# Mutating a minibinder against a DUF7665 domain-containing protein

The target was a DUF7665 domain-containing protein from Xanthomonadales.

Target sequence: MASLDQQAFEADVNSGAFLNGSLSGRWGLLDSLSWPHALIWVRAGDGSRVVLRFELSNYPRTAPTAQPWDPASNAPLSPALWPRGEARVSAAFNPNWNASALYIPCDRVAIQGHEVWRHQHPSMLWDPAVGIHRYVRVVSDLLGSPDYACAQ

Starting binder: MNQKLVAKIRREARKAKNKEQRSVLKRYVRWLGKQLGMTDEEIEEMVEAVEELVERYAAEEAAAKAAQ

In silico complex, binder last:
Amino acid sequence: MASLDQQAFEADVNSGAFLNGSLSGRWGLLDSLSWPHALIWVRAGDGSRVVLRFELSNYPRTAPTAQPWDPASNAPLSPALWPRGEARVSAAFNPNWNASALYIPCDRVAIQGHEVWRHQHPSMLWDPAVGIHRYVRVVSDLLGSPDYACAQ
Amino acid sequence: MNQKLVAKIRREARKAKNKEQRSVLKRYVRWLGKQLGMTDEEIEEMVEAVEELVERYAAEEAAAKAAQ
Repeated sequence: MASLDQQAFEADVNSGAFLNGSLSGRWGLLDSLSWPHALIWVRAGDGSRVVLRFELSNYPRTAPTAQPWDPASNAPLSPALWPRGEARVSAAFNPNWNASALYIPCDRVAIQGHEVWRHQHPSMLWDPAVGIHRYVRVVSDLLGSPDYACAQ
Repeated sequence: MNQKLVAKIRREARKAKNKEQRSVLKRYVRWLGKQLGMTDEEIEEMVEAVEELVERYAAEEAAAKAAQ
């Protein structure tokens, strides 16, 4: 029997908003859930898939953190292969800052010490009532933006 | 769970070759949305996404035949 936290996550990935993103090809849950970790791919503007491994401890009350992942080797994605771009994309996908987190307001690690983001970027904050769809949409918006360049 | 549902819908979208089959698929998708507790707006978004899948798969099949 799955924990209450895992059940909440499973309910959220079965929500209409998440399902519609999956059917339209914007993101998808990979069938390799190993709680408290899950793999979700997000389609980038060049048509490529960026796979993220989420750490979901205390979901949904606590924001997750995510890192780019190589699903074939089941290991962290080499920093040389991380999504690239300008401005918000290069800031968000920054292995020199932290190879195990994304620098975005909805990330558990990144929000630490950036409480001003609560006023600057309210629509990007983690919201337990929305859940994982919030994080995935923020990443999808970044990777679909003009700031994104193809991954190498 | 989500992956299996998406996979099933994609398989049915690939099979829908005519007007009747598309209509059956759309009714199934609307029924499914109601079972999942989706809003009417979310259901219509899902139907739209499925129609786009049907069109995309038909185009892929046509392109594959042209390459033969």

All structures and binding effects described here, however plausible, were computed rather than measured.

## Round 1: M46->F

M46, in the binder's third helix, packed against target L19 and L23. M46->F was a predicted loss for binding. The variant had no reliable pose, so its contacts could not be read. Phenylalanine is hydrophobic like methionine but more rigid, and may have fitted poorly among the starting design's side chains.

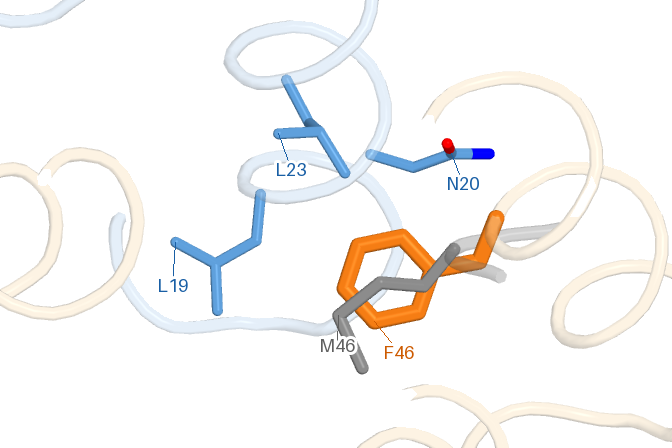
M46->F beside target L19, N20 and L23, with the old side chain in gray, the new one in orange and target residues in blue. Here and below, any dashes link polar atoms that lie close in one sampled model; the description keeps to bonds found in a majority of the models.

## Round 2: N2->L

N2, in the binder's first helix, hydrogen-bonded to the backbone of target V13 and packed on V13 and F18, while its own backbone bonded to target N14. Under the N2->L variant, interaction with the target was predicted to be disfavored. No dependable pose emerged. Leucine cannot make side-chain hydrogen bonds, so it probably removed a polar anchor.

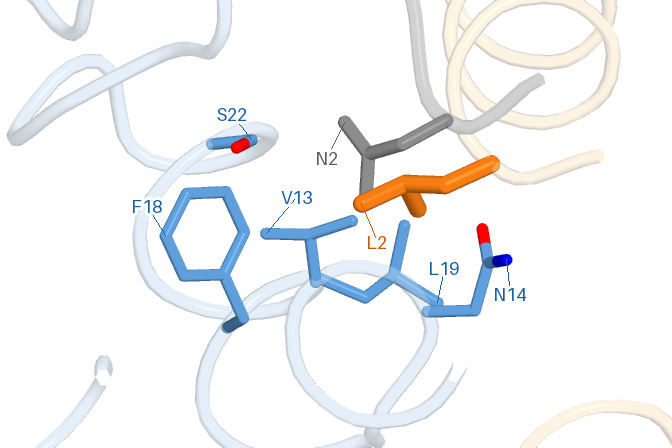
N2->L with target V13, N14, F18, L19 and S22.

## Round 3: V6->I + M46->F + V50->F

Binder V6, in helix 1, rested on target L23, and M46 on L19 and L23. V50, in helix 3, had no consistent contact. Introducing the three mutations was predicted to raise binding, and all were carried forward.

I6 reached target S22 as well as L23, F46 packed on L19, N20 and L23, and F50 grazed L23. Binder N2 traded its earlier hydrogen bonds for a new one to target N14, and binder R10 lost its bond to the target's S22 backbone. The larger side chains plausibly enclosed the target's leucines better. Since M46->F had scored as a setback alone, context evidently mattered, but no single mutation could take the credit.

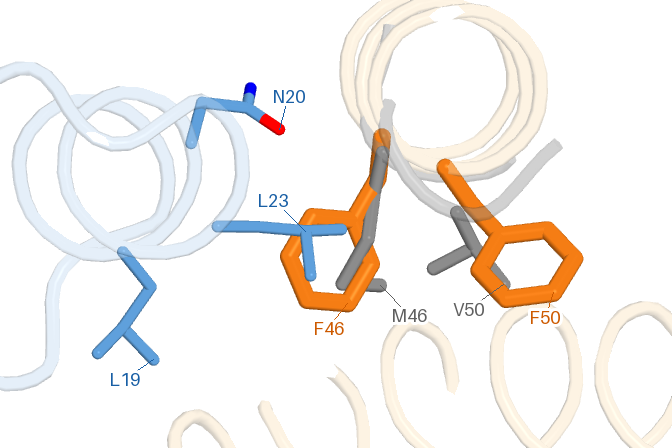
M46->F and V50->F with target L19, N20 and L23.

## Round 4: I9->L + A49->Y

Binder I9 and A49 packed on target L23 from helices 1 and 3. With both mutations, the binder's predicted affinity fell below that of the best design so far. The pose changed, and neither new residue kept a steady contact. Tyrosine may have been too bulky for a space that alanine had occupied, though I9->L could also have contributed.

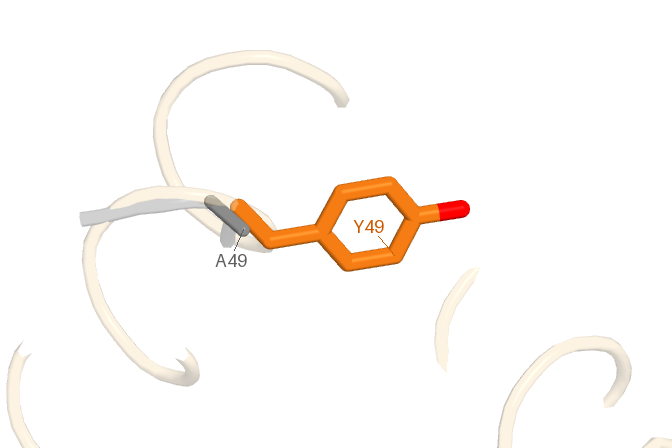
A49->Y, with the earlier binder overlaid on the variant's pose and no target residue near enough to draw.

## Round 5: I6->L + R10->I + E45->Q

Binder I6 packed on target S22 and L23. R10, a helical turn along, packed on L23 and hydrogen-bonded to its backbone, close to the like charge of target R43. Binder E45, in helix 3, only brushed target N20.

Carrying these mutations, the binder was predicted to bind far worse than the best design so far. Its placement was uncertain. Isoleucine at position 10 removed a possible repulsion but also a hydrogen-bond donor, and the three mutations' effects could not be separated here.

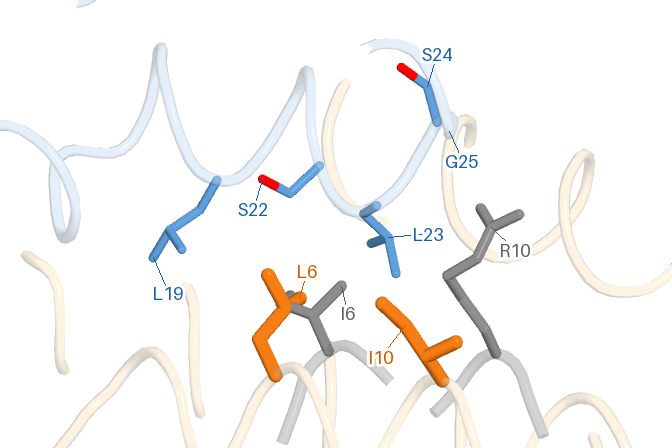
I6->L and R10->I with target L19, S22, L23, S24 and G25.

## Round 6: I6->L

This round changed only binder I6, which lay against target S22 and L23. Relative to the best design so far, predicted binding deteriorated sharply. Again there was no trustworthy pose, so this mutation alone could have accounted for round 5. Isoleucine and the original valine both branch at the beta carbon, whereas leucine branches farther out, suggesting that shape mattered more here than hydrophobicity alone.

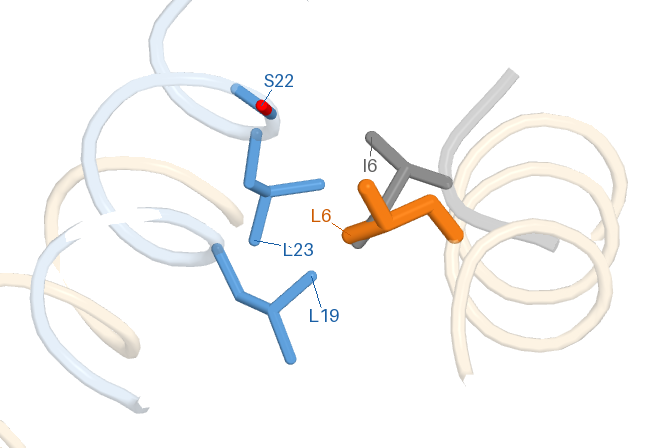
I6->L with target L19, S22 and L23.

## Round 7: A49->T

Binder A49 touched target L23 with its lone methyl group. A49->T was a large predicted gain for binding and was carried forward. T49 hydrogen-bonded to target N20 and packed on both L23 and S24, although binder N2 stopped packing on target N14. Threonine offers a hydroxyl and a methyl in little space, which probably suited a spot where polar and nonpolar target residues met.

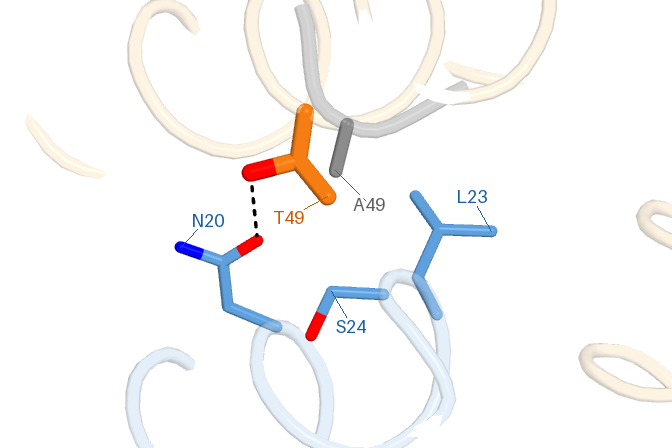
A49->T with target N20, L23 and S24.

## Round 8: M38->W + E42->Q

M38, in the binder loop before helix 3, packed on target G16 and L19, while binder E42 skimmed G16. Under this variant, interaction with the target was predicted to be strongly disfavored.

W38 kept both contacts, added target S15 and hydrogen-bonded to the N14 backbone, whereas Q42 had no lasting contact. These changes did not explain the result, a reminder that extra contacts need not mean a better design.

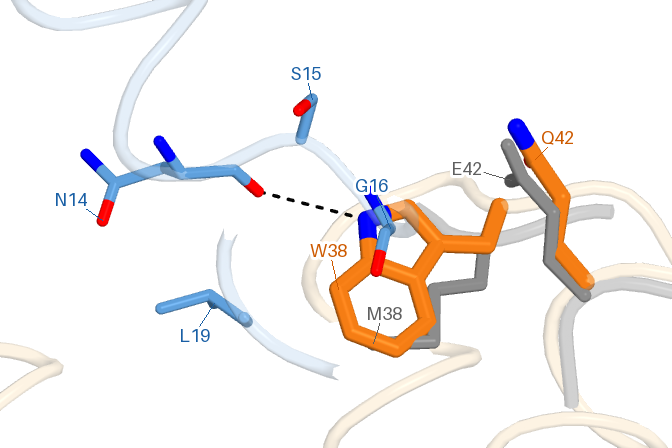
M38->W and E42->Q with target N14, S15, G16 and L19.

## Round 9: F46->Y

Binder F46 lay against target L19, N20 and L23. Introducing F46->Y was predicted to lower binding greatly. The binder took a different pose, in which Y46 made no steady contact. Tyrosine adds only a hydroxyl, but that group may have lacked room or a hydrogen-bond partner in the original arrangement.

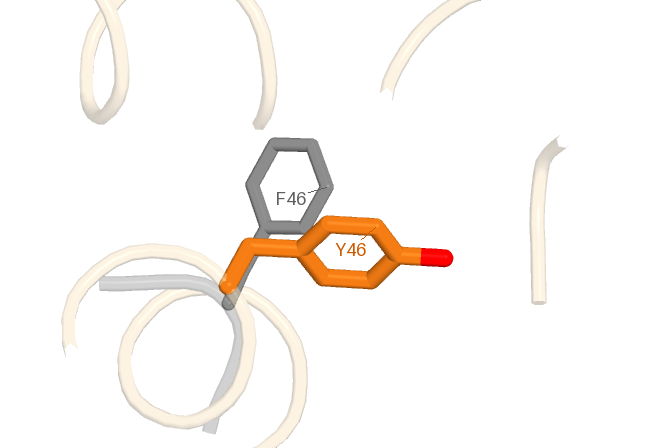
F46->Y, with the earlier binder overlaid on the variant's pose and no target residue within drawing range.

## Round 10: Q3->E + R11->E + M38->L

Binder Q3, in helix 1, hydrogen-bonded to target S22 and the L29 backbone, and packed on G28 and L29. Binder R11 had no regular contact, and M38 covered target G16 and L19. With these mutations, the binder's predicted affinity fell steeply.

E3 kept the S22 bond and the packing but lost the bond to L29, perhaps because glutamate lacks glutamine's amide donor. L38 only brushed target N14, S15, G16 and L19, and E11 made no steady contact. Looser packing or the added negative charge could also have been responsible.

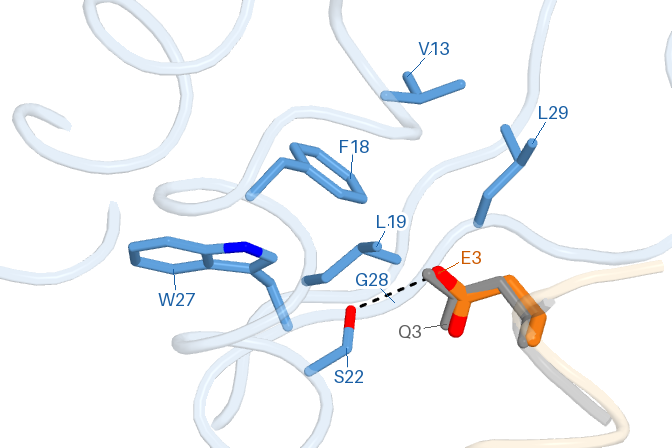
Q3->E with target V13, F18, L19, S22, W27, G28 and L29.

## Round 11: R10->E + F50->I + L53->F

Binder R10 packed on target L23 and bonded to its backbone, near target R43. F50 and L53, in the binder's third helix, each touched L23 lightly. Carrying all three mutations, the binder was expected to bind far worse than the best design so far.

No convincing pose was found. Glutamate might have complemented R43, but it could not donate arginine's hydrogen bond, and the other two mutations may have upset the packing around L23.

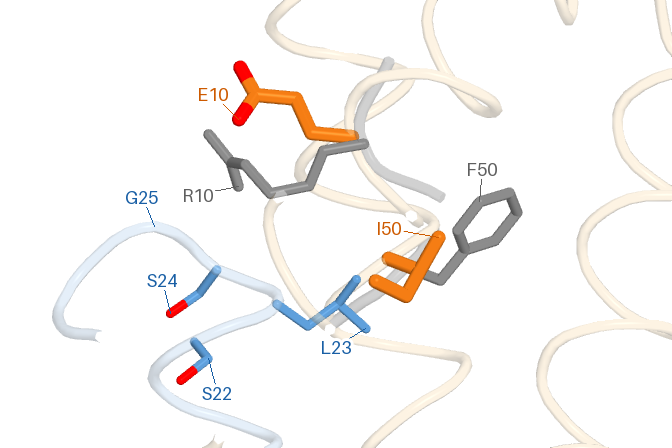
R10->E and F50->I with target S22, L23, S24 and G25, the variant overlaid on the earlier design's pose.

## Round 12: T49->A + E52->R

Binder T49 bonded to target N20 and packed on L23 and S24, while E52, in the same helix, had no stable contact. Relative to the best design so far, computed binding deteriorated. A49 merely grazed those three target residues, and R52 found no partner. Losing threonine's hydrogen bond and packing was the likeliest cause, in agreement with round 7.

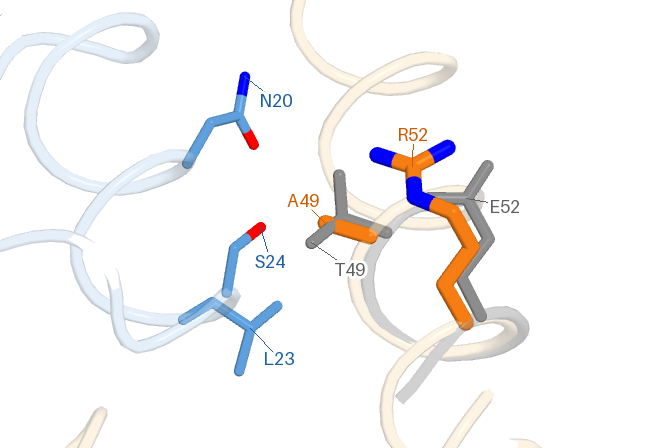
T49->A and E52->R with target N20, L23 and S24.

## Round 13: T49->E + L53->F

Binder T49 engaged target N20, L23 and S24, and binder L53 sat at the fringe of L23. The pair of mutations was a large predicted loss for binding. The pose changed, leaving neither new residue in steady contact. A long, charged glutamate probably fitted poorly where threonine had been, although the bulkier F53 may have shared the blame.

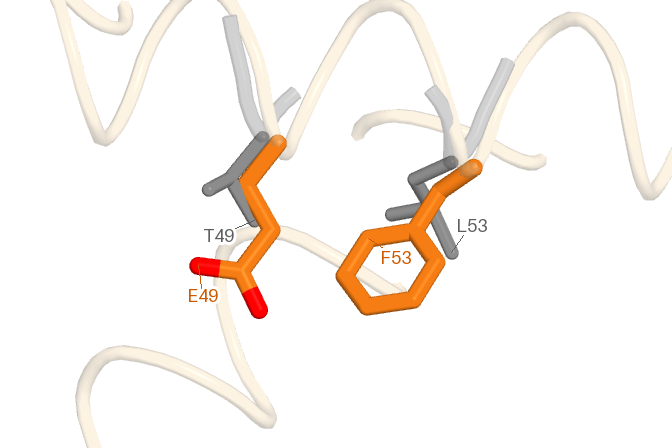
T49->E and L53->F, with the earlier binder overlaid on the variant's pose and no target residue close enough to show.

## Round 14: T49->S

Binder T49 combined a hydrogen bond to target N20 with packing on L23 and S24. Under the T49->S variant, interaction with the target was predicted to be heavily disfavored.

S49 still bonded to N20, gained a bond to its backbone and packed on L23, but no longer packed on S24. Serine is threonine without the methyl, so that group likely mattered by filling space or orienting the hydroxyl. The small change in contacts did not fully explain the size of the effect.

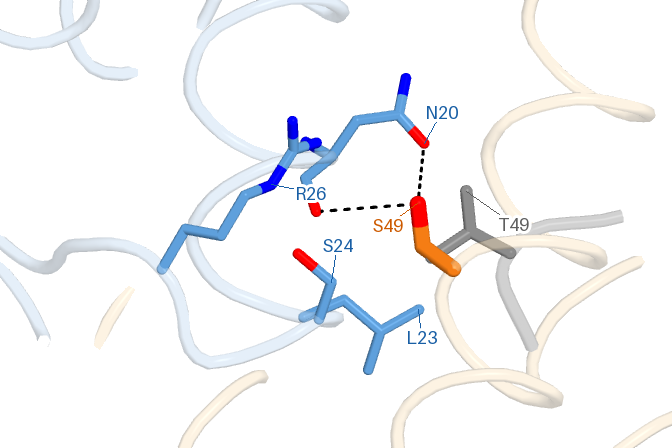
T49->S with target N20, L23, S24 and R26.

## Round 15: I9->V + R10->Q + F46->Y

Binder I9, R10 and F46 all packed on target L23. R10 also bonded to its backbone, and F46 reached L19 and N20. Introducing the three mutations was predicted to lower binding. The binder adopted another pose, with none of the new residues in consistent contact. F46->Y had shifted the pose by itself in round 9, so little could be concluded about the other two.

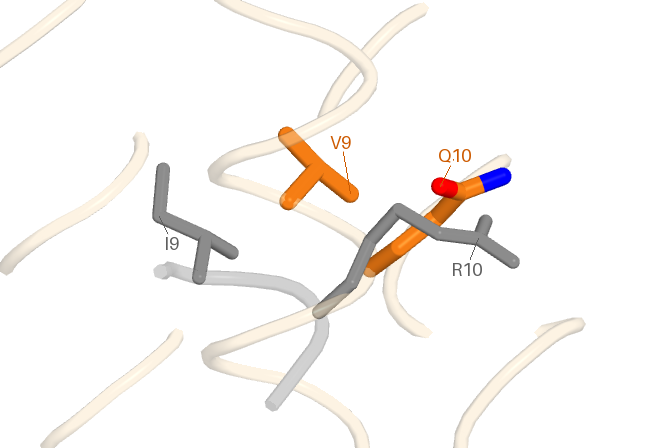
R10->Q and I9->V, with the earlier binder overlaid on the variant's pose and no target residue near enough to appear.

## Round 16: Q3->L + I9->M + R56->F

Binder Q3 bonded to target S22 and the L29 backbone, and I9 packed on target L23. R56, in the binder's third helix, bonded to the backbone of target S24. With these mutations, the binder's predicted affinity dropped sharply.

L3 packed on target D31 instead, M9 stayed on L23, and F56 had no steady contact. Binder K4 also lost a salt bridge with D31. Some contacts appeared elsewhere, but they probably could not compensate for the missing polar anchors.

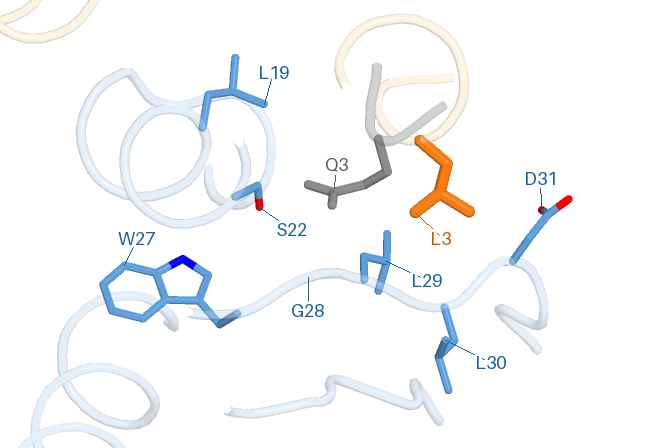
Q3->L with target L19, S22, W27, G28, L29, L30 and D31.

## Round 17: E42->Q + F50->H

Binder E42 made glancing contact with target G16, as did binder F50 with target L23. Carrying both mutations, the binder was predicted to bind far worse than the best design so far. It had no reliable pose, and such slight contacts offered little explanation. The more polar histidine may have disturbed the binder's own packing, but E42->Q, also present in round 8, could not be ruled out.

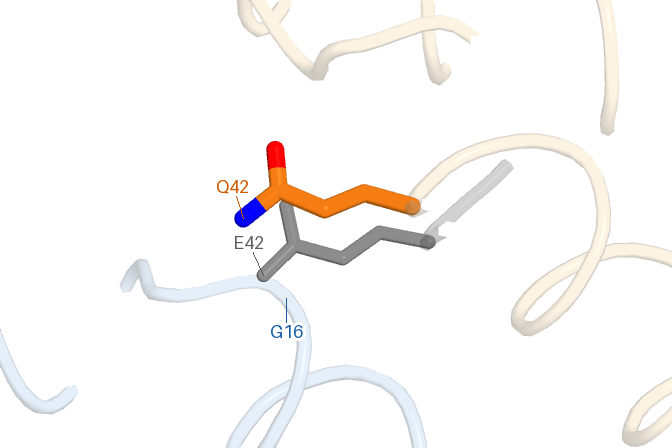
E42->Q with target G16, the variant overlaid on the earlier design's pose.

## Round 18: L36->T + M38->F

L36, in the binder's second helix, lightly touched target L19, and M38 packed on G16 and L19. Relative to the best design so far, predicted binding improved, and both mutations were carried forward.

T36 packed on target N14, and F38 covered S15, G16 and L19. Elsewhere, binder K4 gained packing on target D31, I6 reached L19, and R10 bonded to the S24 backbone. A flat ring plausibly suited the surface left open by glycine, and threonine the polar N14, though neither mutation was tested alone.

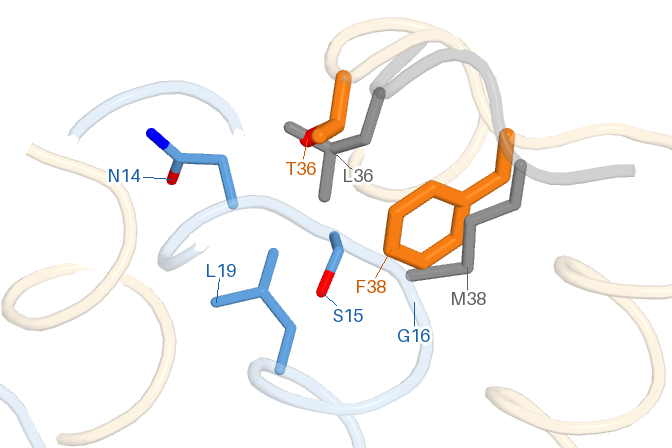
M38->F and L36->T with target N14, S15, G16 and L19.

## Round 19: F38->V + R56->N

Binder F38 lay across target S15, G16 and L19, and binder R56 bonded to the target's S24 backbone. Together, the mutations were a large predicted loss for binding. The pose was too uncertain to interpret. Both replacements were shorter and may have been unable to reach the original partners.

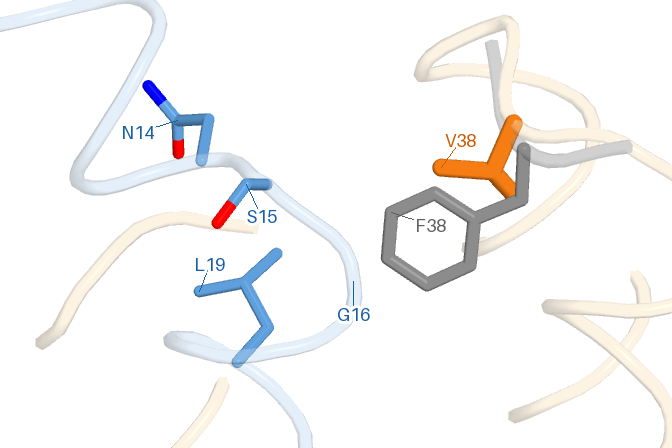
F38->V with target N14, S15, G16 and L19, the variant overlaid on the earlier design's pose.

## The resulting design

The best design overall came from round 18 and carried V6->I + L36->T + M38->F + M46->F + A49->T + V50->F. Its interface was modelled with confidence, and it was predicted to bind far better than the starting binder.

Final binder: MNQKLIAKIRREARKAKNKEQRSVLKRYVRWLGKQTGFTDEEIEEFVETFEELVERYAAEEAAAKAAQ

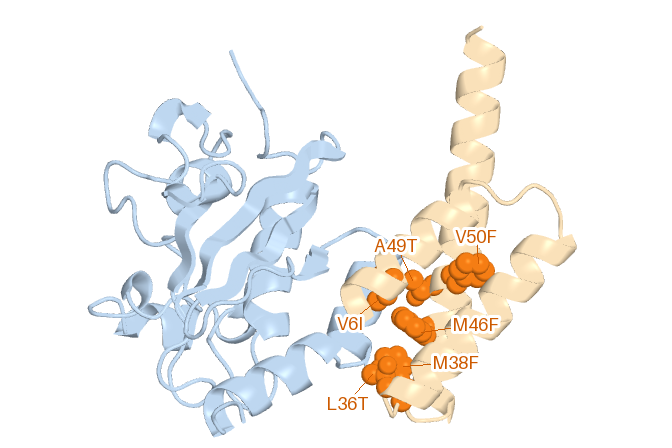
The whole final complex, with the target in pale blue, the binder in pale orange and the side chains that differ from the start as orange spheres.

## What the predictions favored against this target

The predictions favored close-fitting hydrophobic side chains around target L19 and L23: beta-branched isoleucine at binder position 6 and, alongside I6 and F50, phenylalanine at 46. Phenylalanine at 38, paired with threonine at 36, extended the interface over target N14, S15 and G16. The clearest preference was for threonine at binder position 49, small enough to fit and able both to bond to target N20 and to pack on L23 and S24.

Around this center, the predictions favored keeping the binder's polar anchors: N2 for target N14, Q3 for S22 and the L29 backbone, K4 for D31, R10 for the L23 and S24 backbone, and R56 for the S24 backbone. Of these, only N2 was mutated alone.

They argued against leucine at binder positions 2 and 6, tyrosine at 46 and serine at 49, and, less certainly, against bulky or charged residues at 49. Even a chemically similar replacement could carry a large predicted cost.